Q: What is the target, and how does the starting design sit on it?

A: The target is a fibronectin type III domain protein from Acetobacteraceae. All structures and outcomes here are computed, not measured: the verdicts on binding come from scoring predicted interfaces.

Target sequence: MLNGTPLLPQSGQREFAAEVSWDLPSLAPGATSLIDVTVSGARAGDLAEASLVSSTRFIELDAAVWSNNTVRVMARNISAATFDLAEATLSVGVAKRRVP

Starting binder: QSLSVSEENLQMFLEQMARMKRMVELFAASGTSSPEEVKKMEEEFPENMAEMLEELMEELEAQQQ

Here is the predicted structure of the unmutated complex.
């Protein structure tokens, strides 16, 4: 007997998220900038993703769990022009690896 | 179609490691990174990788029992 109207559960994984403000420096072509974001519970094998509210196809973001509870995000200017994005909200997410 | 949980977890960690290594390489090649920051990152990578791998392997061994 259902005790309400539950949504179907997702595949048994739990997602953790954080948002931080990131004021990227001016990035010359090929230049990179890093930020470490605390995401409590991030562990080996967890899937990390990151996005900026105003991201562009010329700034590539990479994210990975760098150590326990830490997601490292790297922005890289993959274009031939210098970019200086305004301060933006960086959204970081971690999906837990499956456990039995 | 379903991989074992152990195989899936190991594959996910290998992908994580590859992304960490790529970050180190790209950061080191950037003209704006200081030598001290690069050296610290190059030292942290193997230490963090080893610690996280050890924890993952212990967890996977526990799951077999």

The binder is a minibinder with two helices joined by a loop. Its M20, V24, M41, E44, F45 and N48 gather around the target's strand residue W66. Binder F13 and M52 rest on target A44, while binder F27 lies against target L34. The binder's two ends meet the target's tail, R97 to P100.

Q: What does Q16N do, in the first helix?

A: The modelled interaction gets stronger. The binder's glutamine hydrogen-bonds to the backbone of target G45 and V65. Asparagine keeps the V65 bond and also packs against that residue, while binder M52 gains contact with target W66. The shorter amide may let the helices settle more snugly. This variant becomes the template.

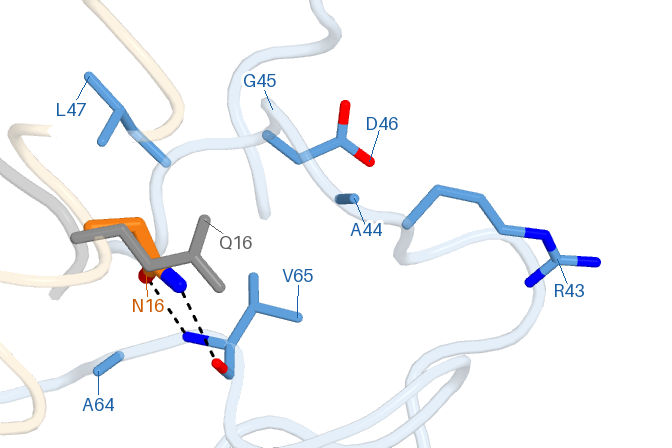
Q16N near target G45 and V65, with the old side chain gray, the new one orange and target residues blue. Here and below, any dashes link polar atoms that lie close in one sampled model; the text goes by what most predictions agree on, which may be fewer bonds.

Q: And N48M, in the second helix?

A: It is inferior by the score, so N48 stays. The binder's asparagine hydrogen-bonds to the backbone of target W66, whereas methionine can only lie against that residue. Binder M52 also loses target W66 and S67. Nonpolar contact seems a poor substitute for the bond.

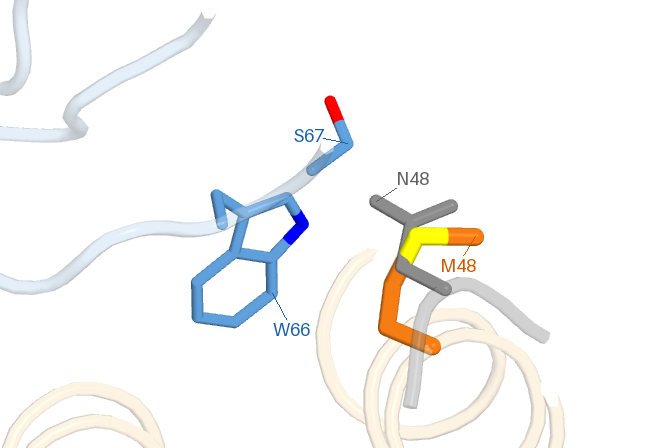
N48M beside target W66 and S67.

Q: What about T32S, in the binder's loop?

A: The change is predicted to be harmless, with no clear gain. Like threonine, serine touches target A31, and it adds hydrogen bonds to the backbone and side chain of the target's own T32. Such exposed bonds may gain little over bonds to water. The template is unchanged.

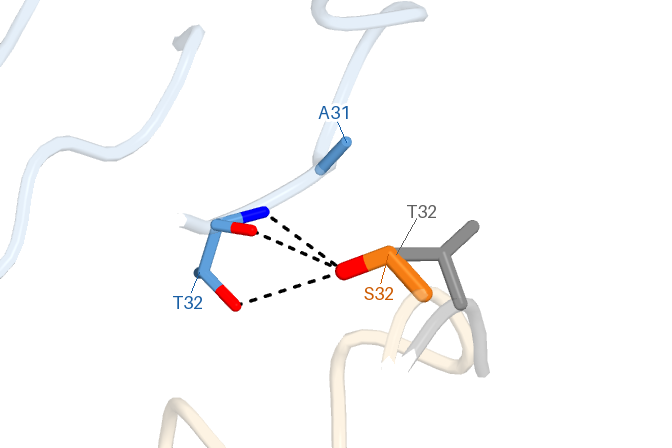
Binder T32S with target A31 and T32.

Q: How does E8Q fare?

A: It is level with the template and is not kept. The binder's glutamate in the first helix forms a salt bridge with target R98, while glutamine finds no lasting partner. That bridge appears dispensable.

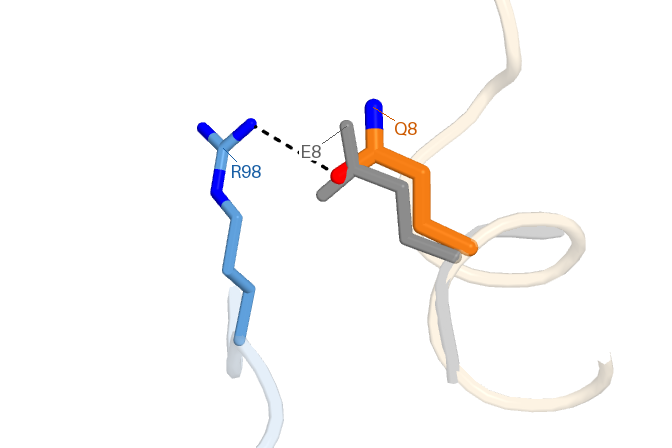
E8Q near target R98.

Q: What happens with P46M?

A: The modelled interaction stays about the same. Neither proline nor methionine makes steady contact with the target from this spot in the second helix, which probably explains the indifference. The binder keeps P46.

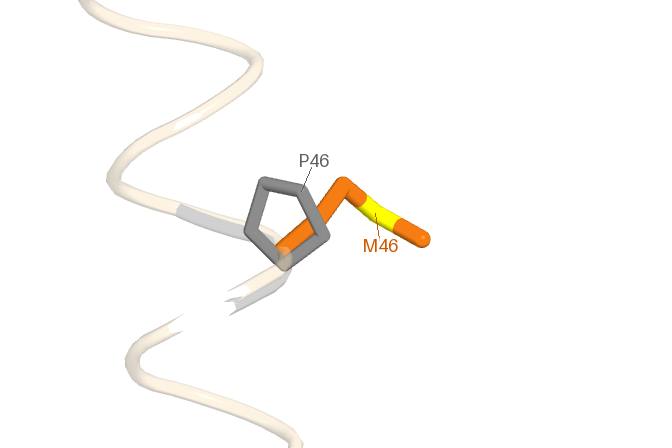
P46M, with no target residue close enough to draw.

Q: How about M23Y, in the first helix?

A: This is predicted to be very harmful, and M23 remains. The binder's methionine nestles among target L34, D62, A63, R72 and M74. Tyrosine hydrogen-bonds to D62 and still touches M74, but loses L34, A63 and R72. A rigid ring probably cannot follow this surface as a flexible chain does.

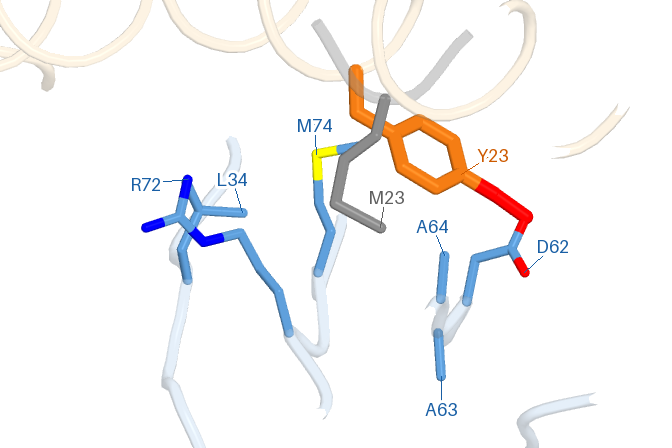
M23Y among target L34, D62, A63, R72 and M74.

Q: What does M52L do, in the second helix?

A: By the score it is a tie, so methionine stays. Binder M52 touches target A44, W66 and S67, and leucine keeps A44 and S67. Direct contact with W66 seems optional from this position.

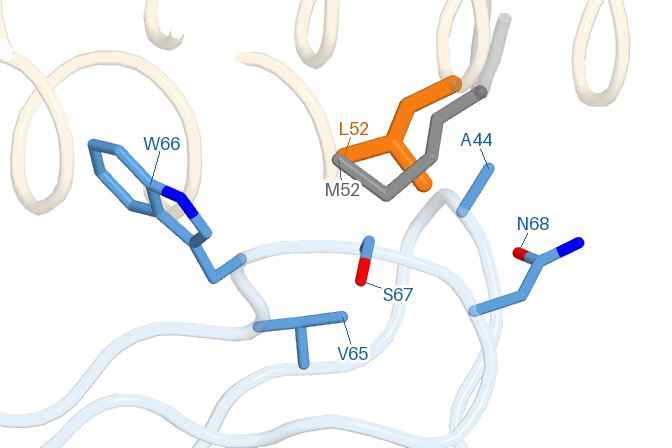
M52L near target A44, W66 and S67.

Q: And E8R?

A: It is predicted to be neutral and is not adopted. The salt bridge to target R98 gives way to two positive charges close together. They might be expected to repel, but long, flexible side chains at the interface edge can probably accommodate each other.

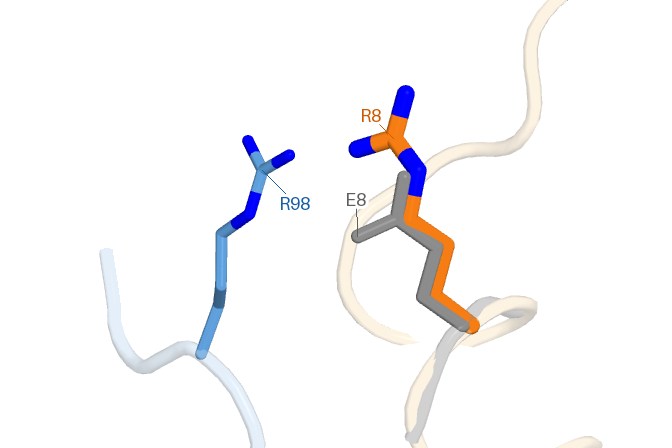
E8R beside target R98.

Q: What comes of M12L, in the first helix?

A: The variant is superior by the score and becomes the template, carrying N16 with it. The binder's methionine lies across target G45, D46, L47 and R97, whereas leucine sits against R97 and R98. Nearby, binder E8 now touches target V99, and binder N9 rests on target R98 and hydrogen-bonds to the V99 backbone. The benefit may come from this reseating of the target's tail.

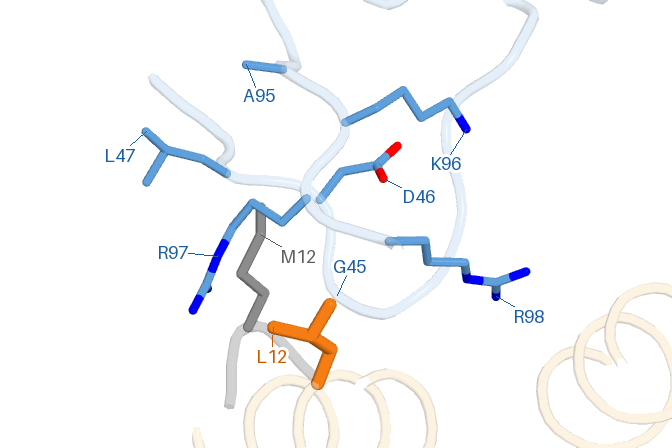
M12L between target G45 to L47 and target R97 and R98.

Q: What about E51A, in the second helix?

A: The modelled interaction gets weaker, so the binder keeps E51. Glutamate and alanine both only graze target N68, so direct contacts do not explain the drop. The binder's E8 and N9 lose their hold on target V99, though the link to this distant change is unclear.

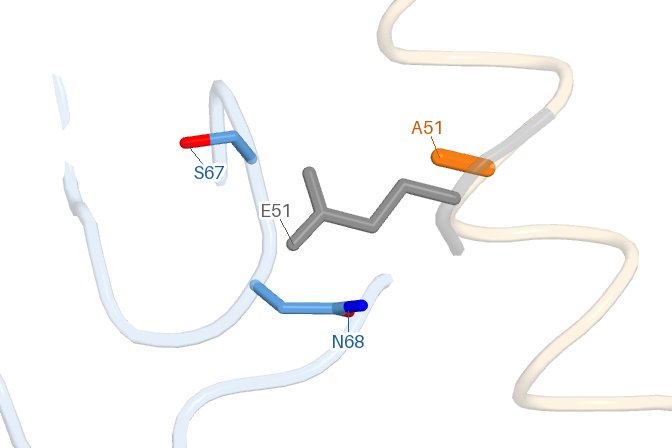
E51A near target S67 and N68.

Q: How does M52V turn out?

A: It is far inferior by the score and is discarded. Valine keeps target A44 but reaches neither W66 nor S67, and the binder's contacts with the target's tail shift. Since leucine is tolerated and still reaches S67, valine is probably too short. Its branching next to the backbone also suits a helix less well.

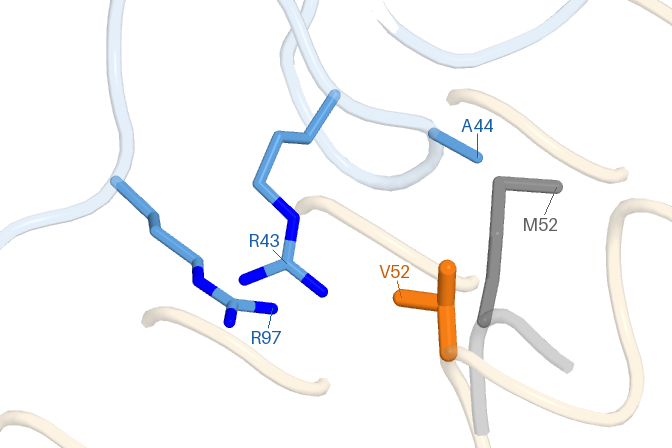
M52V with target R43, A44 and R97, the old binder laid onto the new pose.

Q: And E59D, further along that helix?

A: The prediction hardly moves, and E59 stays. The binder's glutamate both lies along target R98 and forms a salt bridge with it. The shorter aspartate keeps only the bridge, which appears to be enough.

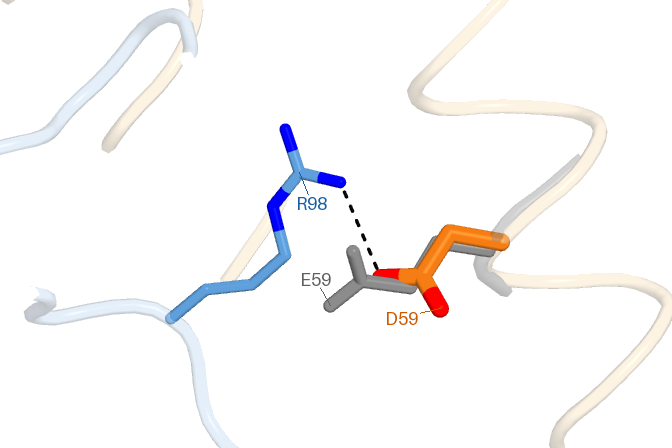
E59D beside target R98.

Q: What does N48D do?

A: The modelled interaction gets much weaker, and the change is dropped. Binder N48 bonds to the backbone of target W66 and rests on S67, while aspartate only brushes them. Binder E44 loses its hydrogen bond to W66 as well. Aspartate is close to asparagine in shape but cannot donate a hydrogen bond, which suggests that the amide's donor group matters.

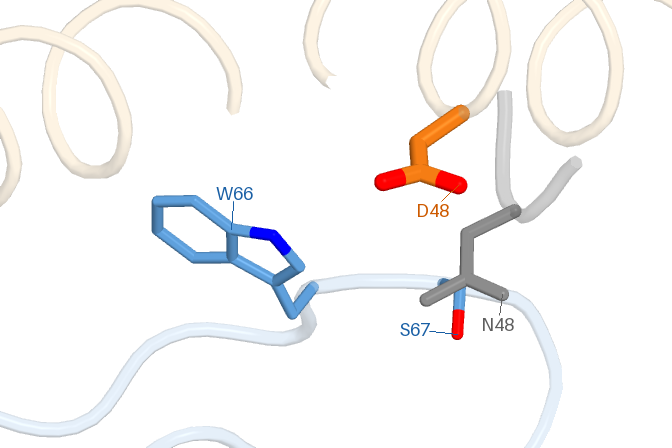
N48D next to target W66 and S67.

Q: How about L12A?

A: It is predicted to be harmless, though L12 remains in the template. The binder's leucine lies against target R97 and R98, while alanine just skims G45 and R97. The earlier gain may therefore owe more to removing methionine than to leucine's own packing.

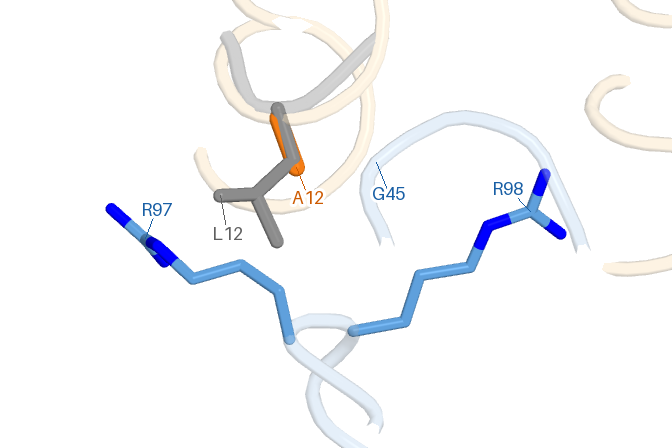
L12A near target G45, R97 and R98.

Q: What does N48M do now that the template has L12?

A: Here it is far inferior by the score, so asparagine stays. Methionine touches target W66 and S67 but gives up the bond to the W66 backbone, and binder E8 and N9 lose target V99. Both methionine and aspartate lack that backbone bond, which points to it as the feature that counts.

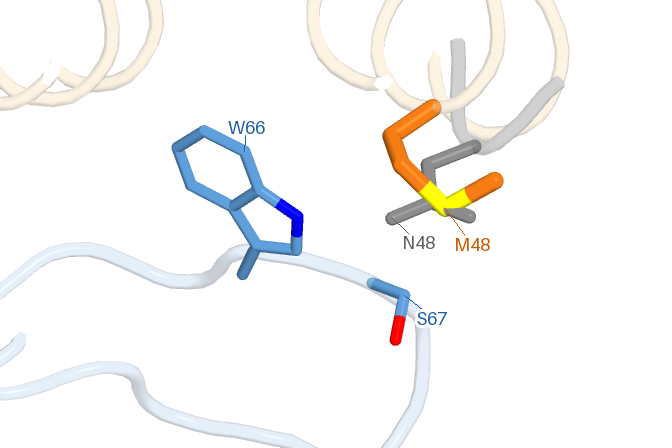
N48M on the L12 template, with target W66 and S67.

Q: And F13K, in the first helix?

A: The prediction marks it as very harmful, and it is not kept. The binder's phenylalanine covers target A44. Lysine hydrogen-bonds to the A44 backbone instead, and binder E15 loses its salt bridge with target R97. A charged group probably fits badly into this nonpolar patch, and the ring may also help hold the helices together.

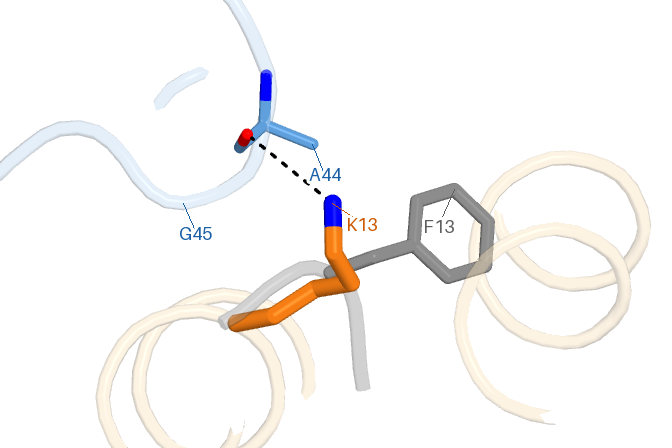
F13K near target A44 and G45.

Q: What about F13Y?

A: The modelled interaction is essentially unchanged, so F13 stays. Tyrosine makes only glancing contact with target A44, where phenylalanine sits firmly. Set beside lysine, this suggests that an uncharged ring matters more than close contact with A44.

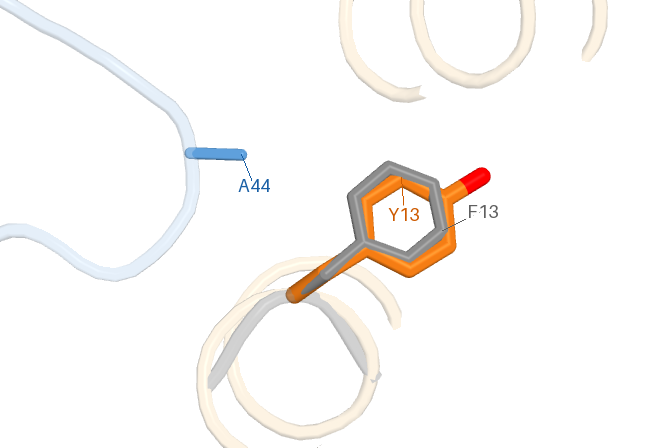
F13Y beside target A44.

Q: How does E8S fare?

A: It is on a par with the template, which keeps E8. The binder's glutamate now leans on target V99, while serine has no stable contact. As with glutamine and arginine, the position seems to contribute little.

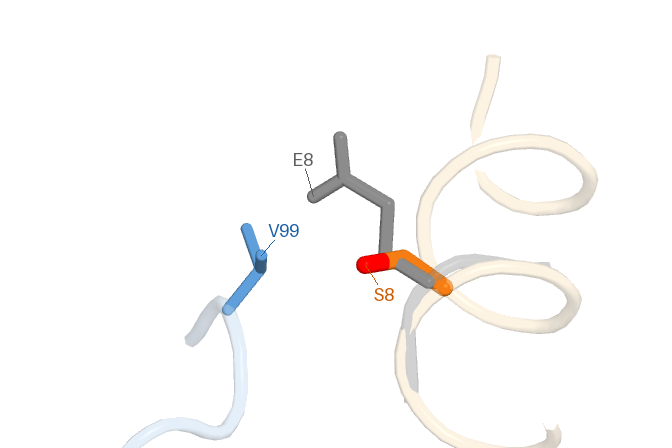
E8S near target V99.

Q: What happens with F27Y, at the end of the first helix?

A: The variant is inferior by the score, and F27 is retained. Both rings lie against target L34, so that contact does not explain the loss. The added hydroxyl may be unwelcome in nonpolar surroundings, and the binder's E8 and N9 also slip off target V99.

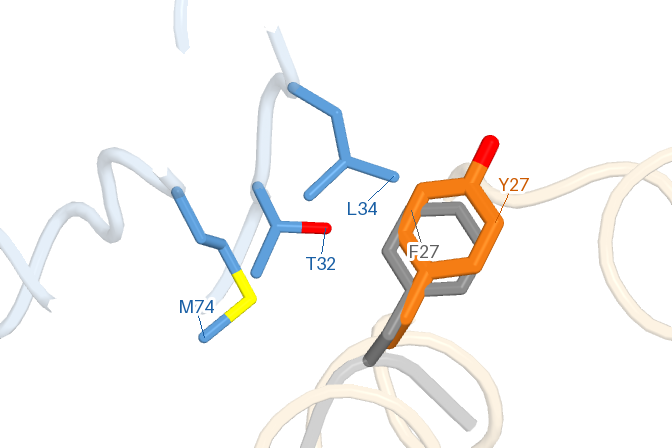
F27Y among target T32, L34 and M74.

Q: Which design is best overall?

A: The template carrying Q16N and M12L is far superior to the start by the score, and its interface is predicted with confidence. In this model, binder N16 hydrogen-bonds to the backbone of both target G45 and V65, and binder L12 rests on target R97 and R98.

Final binder: QSLSVSEENLQLFLENMARMKRMVELFAASGTSSPEEVKKMEEEFPENMAEMLEELMEELEAQQQ

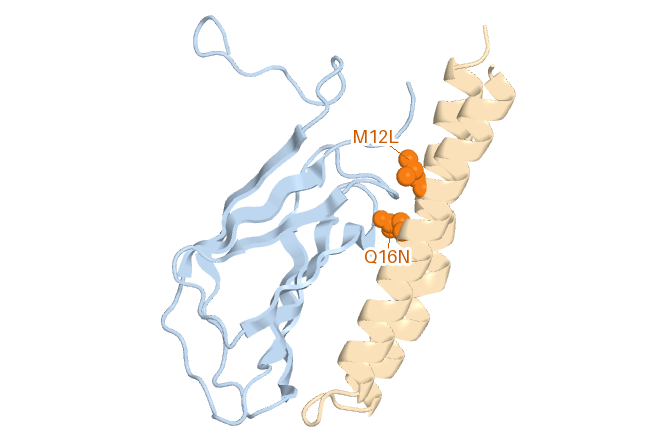
The whole final complex, with the target pale blue, the binder pale orange and the side chains that differ from the start as orange spheres.

Q: What does this target want from a binder?

A: The predictions favor nonpolar side chains around target W66, L34 and A44, together with short amides that bond to the target's backbone. Asparagine is preferred at binder position 16, facing target G45 and V65, and at binder position 48, facing target W66.

Among the binder's nonpolar positions, they favor flexible methionine at 23, phenylalanine at 27, an aromatic ring at 13, and methionine or leucine at 52. Position 12 does well with leucine and about as well with alanine. Glutamate is worth keeping at 51, for reasons the contacts leave open. Binder positions 8, 32, 46 and 59 tolerate the substitutions tried, though 59 is only tested with its negative charge intact.

The predictions argue against tyrosine at binder positions 23 and 27, lysine at 13, valine at 52, and methionine or aspartate at 48. A new hydrogen bond does not make up for lost nonpolar packing in these models, and new packing does not replace the bond to the backbone of target W66.